Biochemist: The target is a DUF1652 domain-containing protein from Pseudomonas: MYSKIELQRVLETAFLPSKCECASVANDSLSVKLINPHSGEIELYVAKIPLSDLATSRSIAQVVLSLKEQRDLMAQMTLSMRRLG

The starting minibinder is: HYIIEALRRIQAGADADEILSAIDFLAKVVKDVPKPIKEMILKLAKVFLRNGNFSMSKKEKKKVKKKLKKLIKKIEKELEQ

Structural biologist: Every structure here, and every verdict on whether binding rises, falls or holds, is computed rather than measured.

Biochemist: Take Met40Ile/Phe54Tyr. In binder helix 3, Met40 lies against target Gln76, Met77 and Ser80, while loop residue Phe54 has no stable contact. What is the predicted impact on binding?

Structural biologist: Positive, most likely, so this becomes the parent sequence. Ile40 keeps target Gln76 and Met77 but leaves Ser80, and Tyr54 grazes target Val46 and Lys48. Less flexible isoleucine may suit this patch, though neither substitution can be credited separately.

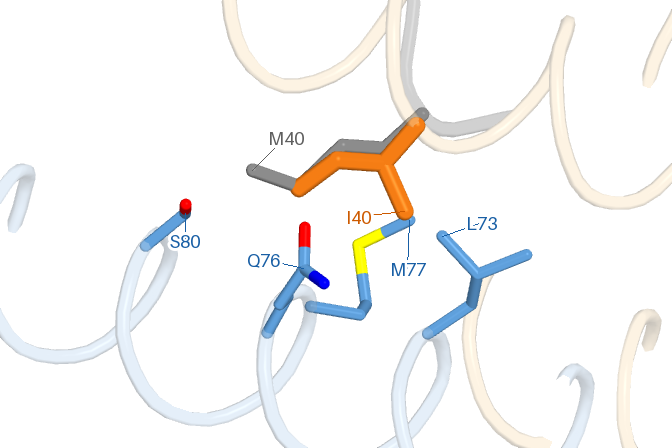
Met40Ile near target Leu73, Gln76, Met77 and Ser80, with the old side chain gray, the new one orange and target residues blue. The close-ups each come from a single predicted structure, whose polar contacts are dashed; only those that persist from model to model count as bonds in the text.

Biochemist: Asn51, in helix 3, rests on target Ser66. True or false: Asn51Gln changes predicted binding very little.

Structural biologist: True, so the parent sequence stays. The longer amide hydrogen-bonds to target Gln70 instead, apparently an even trade.

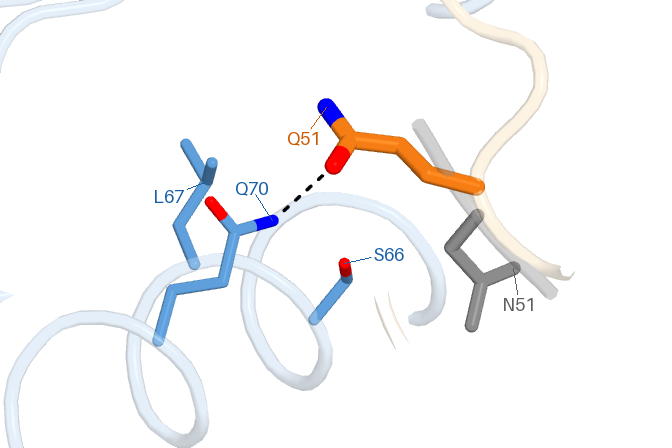
Asn51Gln with target Ser66, Leu67 and Gln70.

Biochemist: Pro36, early in helix 3, makes no lasting target contact. Is Pro36Glu predicted to enhance affinity, reduce it or be neutral?

Structural biologist: Affinity-enhancing in the model, and it is carried forward. Glu36 packs against and hydrogen-bonds to target Ser80, and forms a salt bridge with target Arg83. A carboxylate probably suits these neighbours by offering polar interactions that proline cannot.

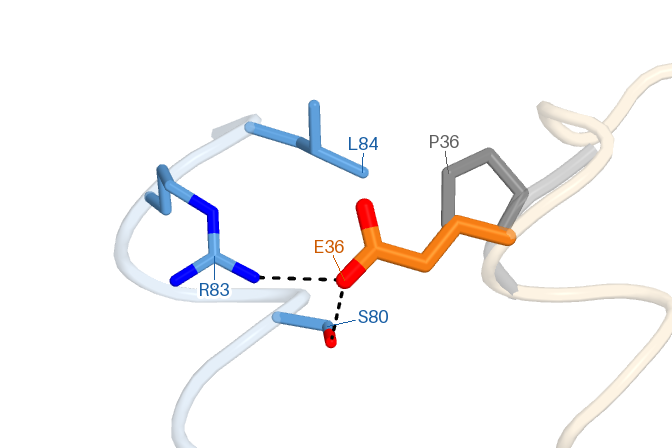
Pro36Glu with target Ser80, Arg83 and Leu84.

Biochemist: Ala12, in helix 1, touches target Tyr45 and makes a backbone hydrogen bond with target Ala47. Binder Arg50, in helix 3, pairs with target Glu69. How should Ala12Ile/Arg50His affect binding?

Structural biologist: Negligibly, by prediction, and it is not kept. Ile12 preserves alanine's contacts, while His50 loses the salt bridge. Either that bridge contributes little or the larger isoleucine compensates.

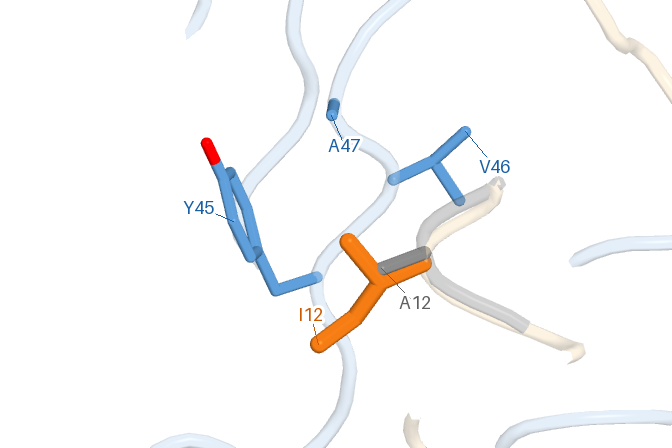
Ala12Ile with target Tyr45, Val46 and Ala47.

Biochemist: His1, at the binder's tip, skims target Met81, and Phe48 in helix 3 leans on target Gln70. True or false: His1Ser/Phe48Gln leaves modelled binding much the same.

Structural biologist: False; predicted binding improves, giving a new parent sequence. Ser1 still only skims target Met81, but Gln48 hydrogen-bonds to target Gln70, which loses its bond to binder Gln11. An amide plausibly suits that polar partner better than a phenyl ring, although the substitutions are not separated.

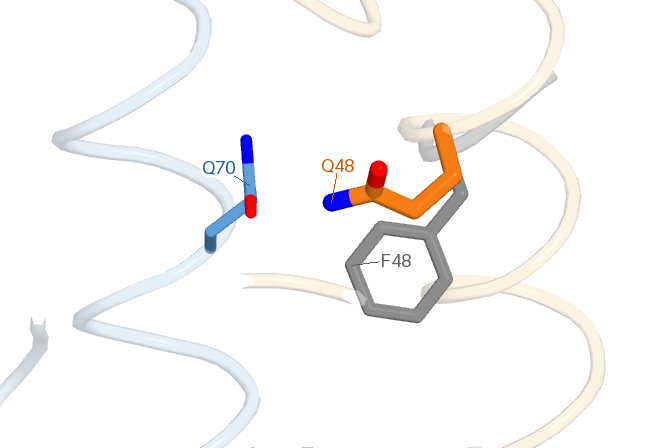
Phe48Gln with target Gln70.

Biochemist: Binder Asp15, in a loop, has no regular contact, and binder Leu44, in helix 3, packs against target Gln70 and Leu73. How would you categorise the prediction for Asp15Ser/Leu44Phe?

Structural biologist: Affinity-reducing in the model, so it is dropped. Ser15 also stays clear, while Phe44 only brushes target Leu73 and Met74. The rigid ring may fit poorly where leucine sits, though Asp15Ser could contribute.

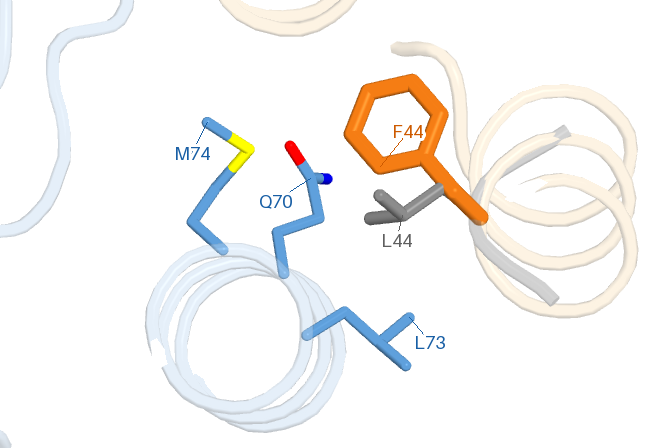
Binder Leu44Phe with target Gln70, Leu73 and Met74.

Biochemist: Asp32, in helix 2, is not engaged with the target, whereas Val47, in helix 3, contacts target Glu69 and Gln70. What effect do you expect from Asp32Ser/Val47Ala?

Structural biologist: Most likely a negligible one, leaving the parent sequence in place. Ser32 is likewise unengaged, and Ala47 hardly reaches either target residue. Valine's packing seems to add little.

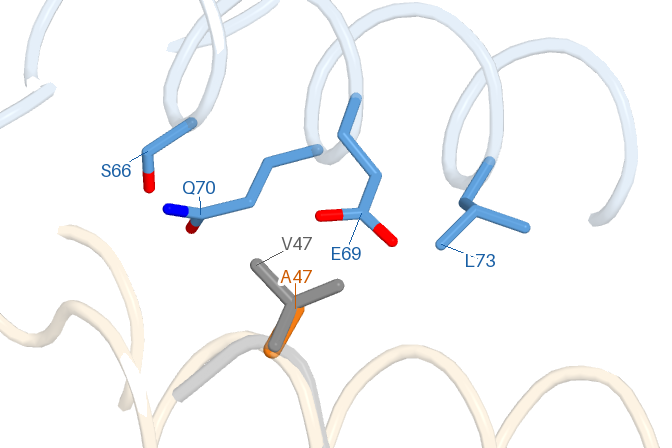
Val47Ala with target Ser66, Glu69, Gln70 and Leu73.

Biochemist: Now Leu44Phe/Asn53Pro. Binder Leu44 sits against target Gln70 and Leu73, and loop residue Asn53 lightly touches target Lys48, Ile49, Pro50, Asp53 and Val63. True or false: predicted binding barely moves.

Structural biologist: False; predicted binding deteriorates, and the pair is discarded. Phe44 packs against target Met74 instead, and Pro53 holds no contact. Both designs with Phe44 also lose the packing of binder Gln11 on target Met74, so suspicion falls on the ring.

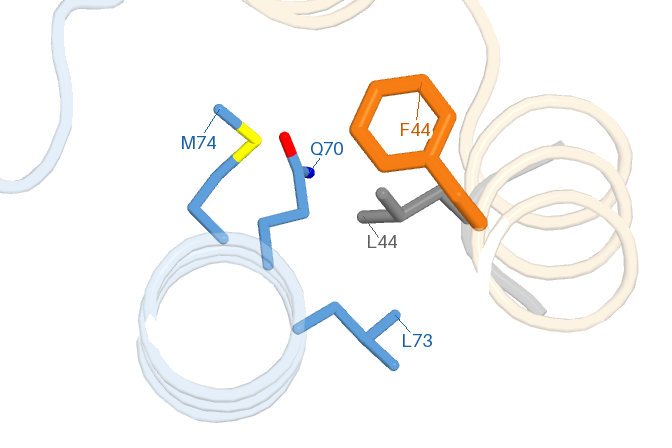
Binder Leu44Phe beside target Gln70, Leu73 and Met74.

Biochemist: Lys35, in helix 3, has no consistent target partner. Is Lys35Arg expected to raise affinity, lower it or neither?

Structural biologist: It is predicted to be affinity-neutral and is not adopted. Arg35 keeps the positive charge and finds no partner either, which probably explains the result.

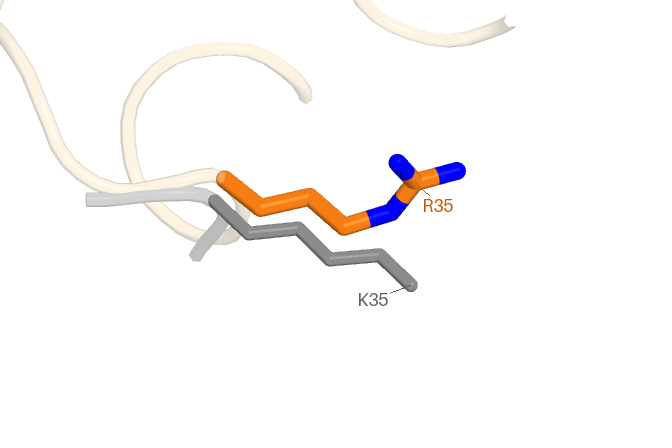
Lys35Arg, with no target residue near enough to draw.

Biochemist: Ile41, in helix 3, just reaches target Met77. What is the predicted impact of Ile41Leu?

Structural biologist: Negligible, most likely, so isoleucine stays. Leu41 packs more fully against target Met77, but binder Gln48 loses its hydrogen bond to target Gln70. The gain and loss may cancel.

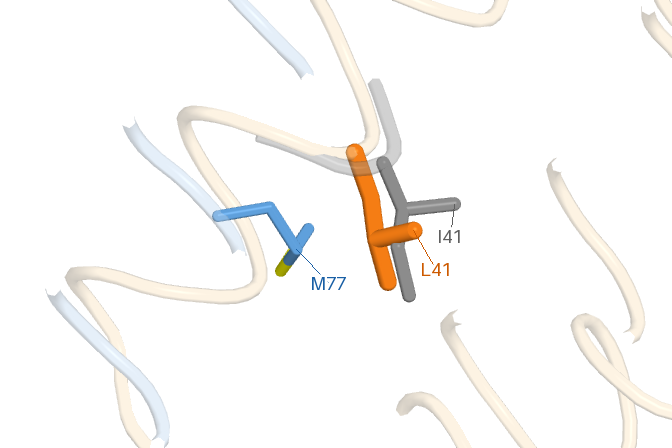
Ile41Leu with target Met77.

Biochemist: Consider Asn53Pro alone, replacing that loop asparagine with its light contacts around target Ile49. True or false: modelled binding changes very little.

Structural biologist: True, and the parent sequence stands. Pro53 settles against target Ile49. Since the loop appears to tolerate proline, Leu44Phe is the likely cause of the loss when they are combined.

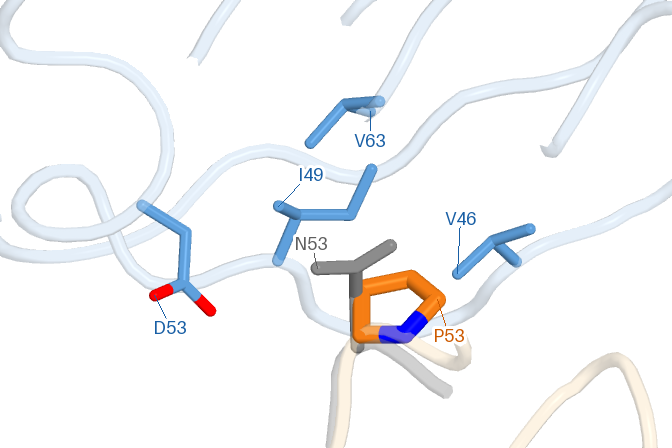
Binder Asn53Pro with target Val46, Ile49, Asp53 and Val63.

Biochemist: Gln11, in helix 1, lies against target Leu44 and Met74. Which category does the model give Gln11Leu: enhancing, reducing or neutral?

Structural biologist: Affinity-neutral by prediction, so it is set aside. Leu11 keeps those partners and adds target Gln70. Glutamine's methylene groups may already supply the packing that matters.

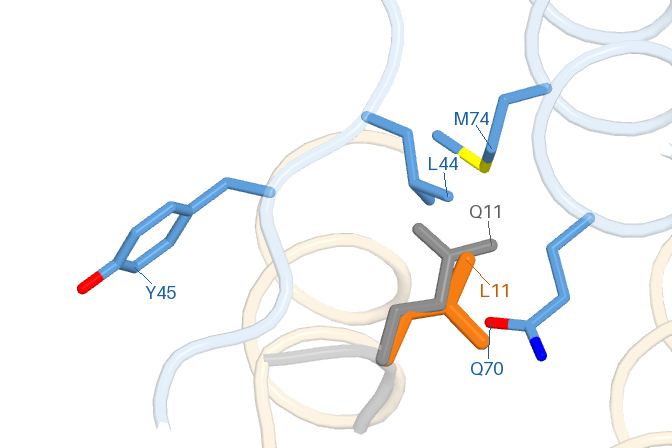
Gln11Leu with target Leu44, Tyr45, Gln70 and Met74.

Biochemist: In the binder's loop, Asn53 has its glancing contacts and Tyr54 grazes target Lys48 and Pro50. How should Asn53Thr/Tyr54Phe affect binding?

Structural biologist: Hardly at all, the prediction says, and neither is retained. Thr53 packs against target Ile49 and Asp53, while Phe54 skims target Pro50. The tyrosine hydroxyl looks dispensable here, hinting that Met40Ile drives the first design's gain, though Thr53 muddies the comparison.

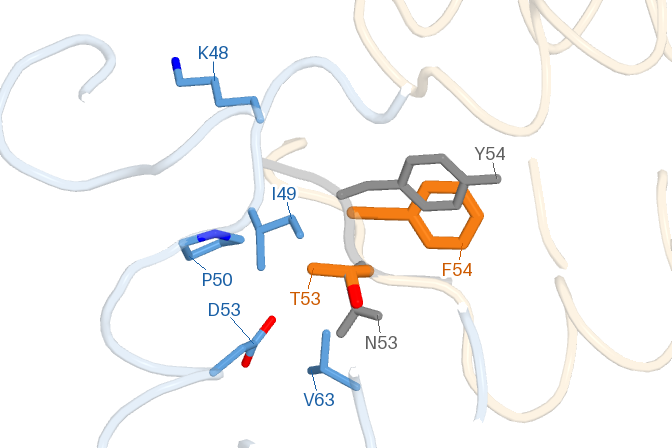
Binder Asn53Thr/Tyr54Phe with target Lys48, Ile49, Pro50, Asp53 and Val63.

Biochemist: Next is Val47Ala/Ser55Gly. Val47 touches target Glu69 and Gln70. Loop residue Ser55 hydrogen-bonds to target Ser29 and the backbone of target Lys48, against which it also packs. True or false: predicted binding is nearly unchanged.

Structural biologist: True, so the parent sequence remains. Ala47 again makes only faint contact, and Gly55 merely brushes target Lys48 and Pro50. The contacts do not explain why losing those hydrogen bonds costs so little.

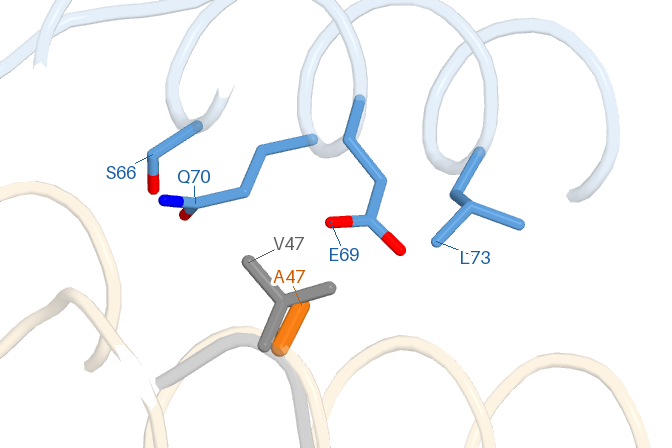
Val47Ala beside target Ser66, Glu69, Gln70 and Leu73.

Biochemist: Binder Glu36 engages target Ser80, Arg83 and Leu84, and binder Val47 rests on target Glu69 and Gln70. How would you classify the expected effect of Glu36Asn/Val47Arg?

Structural biologist: Strongly affinity-reducing in the model, and it is rejected. Asn36 loses the salt bridge and scarcely reaches target Ser80. Arg47 pairs with target Glu69, but binder Arg50 loses its own bridge there, and binder Gln48 loses its bond to target Gln70. Removing the useful carboxylate and crowding the neighbours with arginine could both contribute.

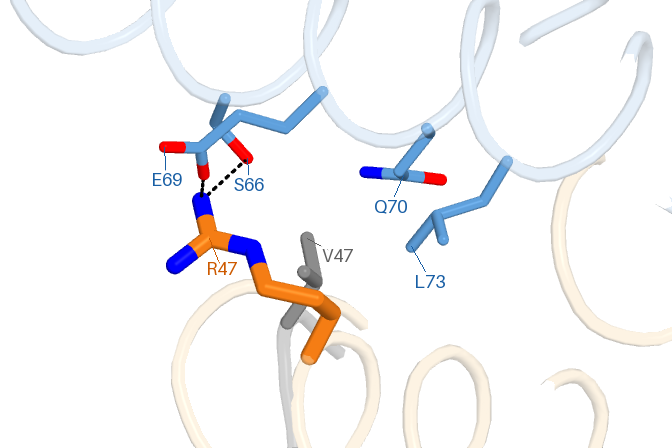
Val47Arg with target Ser66, Glu69, Gln70 and Leu73.

Biochemist: Binder Ala12 touches target Tyr45 and makes backbone hydrogen bonds to it and target Ala47. Ile37, early in helix 3, packs against target Met77, Ser80, Met81 and Leu84. What is the predicted impact of Ala12Val/Ile37Pro?

Structural biologist: Negligible, most likely, and it is not taken forward. Val12 keeps the packing and the bond to target Ala47. Pro37 retains all but target Ser80, to which binder Glu36 also loses its hydrogen bond. Proline is often tolerated near a helix's start, and its nonpolar ring may cover this patch adequately.

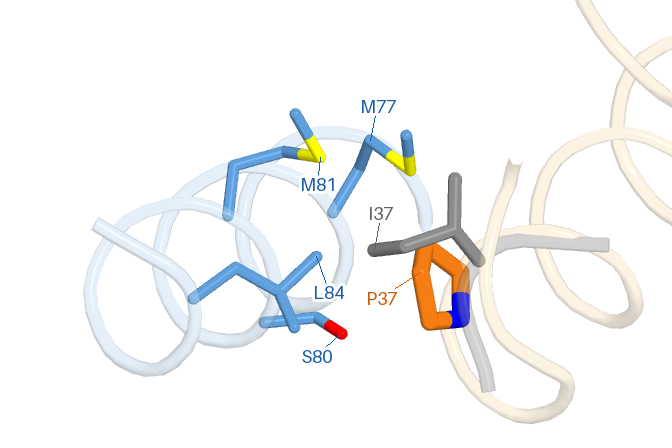
Ile37Pro with target Met77, Ser80, Met81 and Leu84.

Biochemist: Which design is best overall?

Structural biologist: The one carrying His1Ser/Pro36Glu/Met40Ile/Phe48Gln/Phe54Tyr. It is predicted to bind far better than the starting design, with a confidently modelled interface.

Its sequence is: SYIIEALRRIQAGADADEILSAIDFLAKVVKDVPKEIKEIILKLAKVQLRNGNYSMSKKEKKKVKKKLKKLIKKIEKELEQ

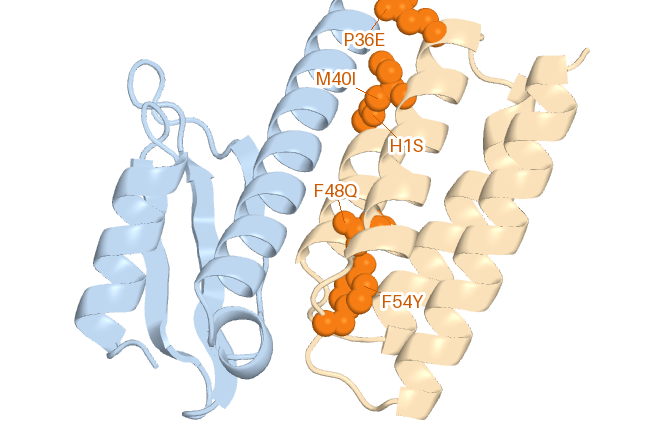
The final complex, with the target pale blue, the binder pale orange and side chains that differ from the start as orange spheres.

Biochemist: What does this target want from a binder?

Structural biologist: The predictions favor nonpolar side chains along the target helix bearing Leu73, Met74, Met77, Met81 and Leu84, supplied by binder Ile4, Leu7, Pro34, Ile37, Ile40, Leu44 and the hydrocarbon part of Gln11. Binder Ala12 meets the backbone at target Tyr45 and Ala47, and larger aliphatic residues seem tolerated there.

Among polar contacts, the best supported is glutamate at binder position 36, facing target Ser80 and Arg83. Glutamine at binder position 48, facing target Gln70, is also favored, though it arrives with another substitution. Binder positions 50, 51 and 53 to 55 look more forgiving, and position 47 accepts valine or alanine. The predictions argue against phenylalanine at binder position 44 and, most strongly, against combining asparagine at 36 with arginine at 47.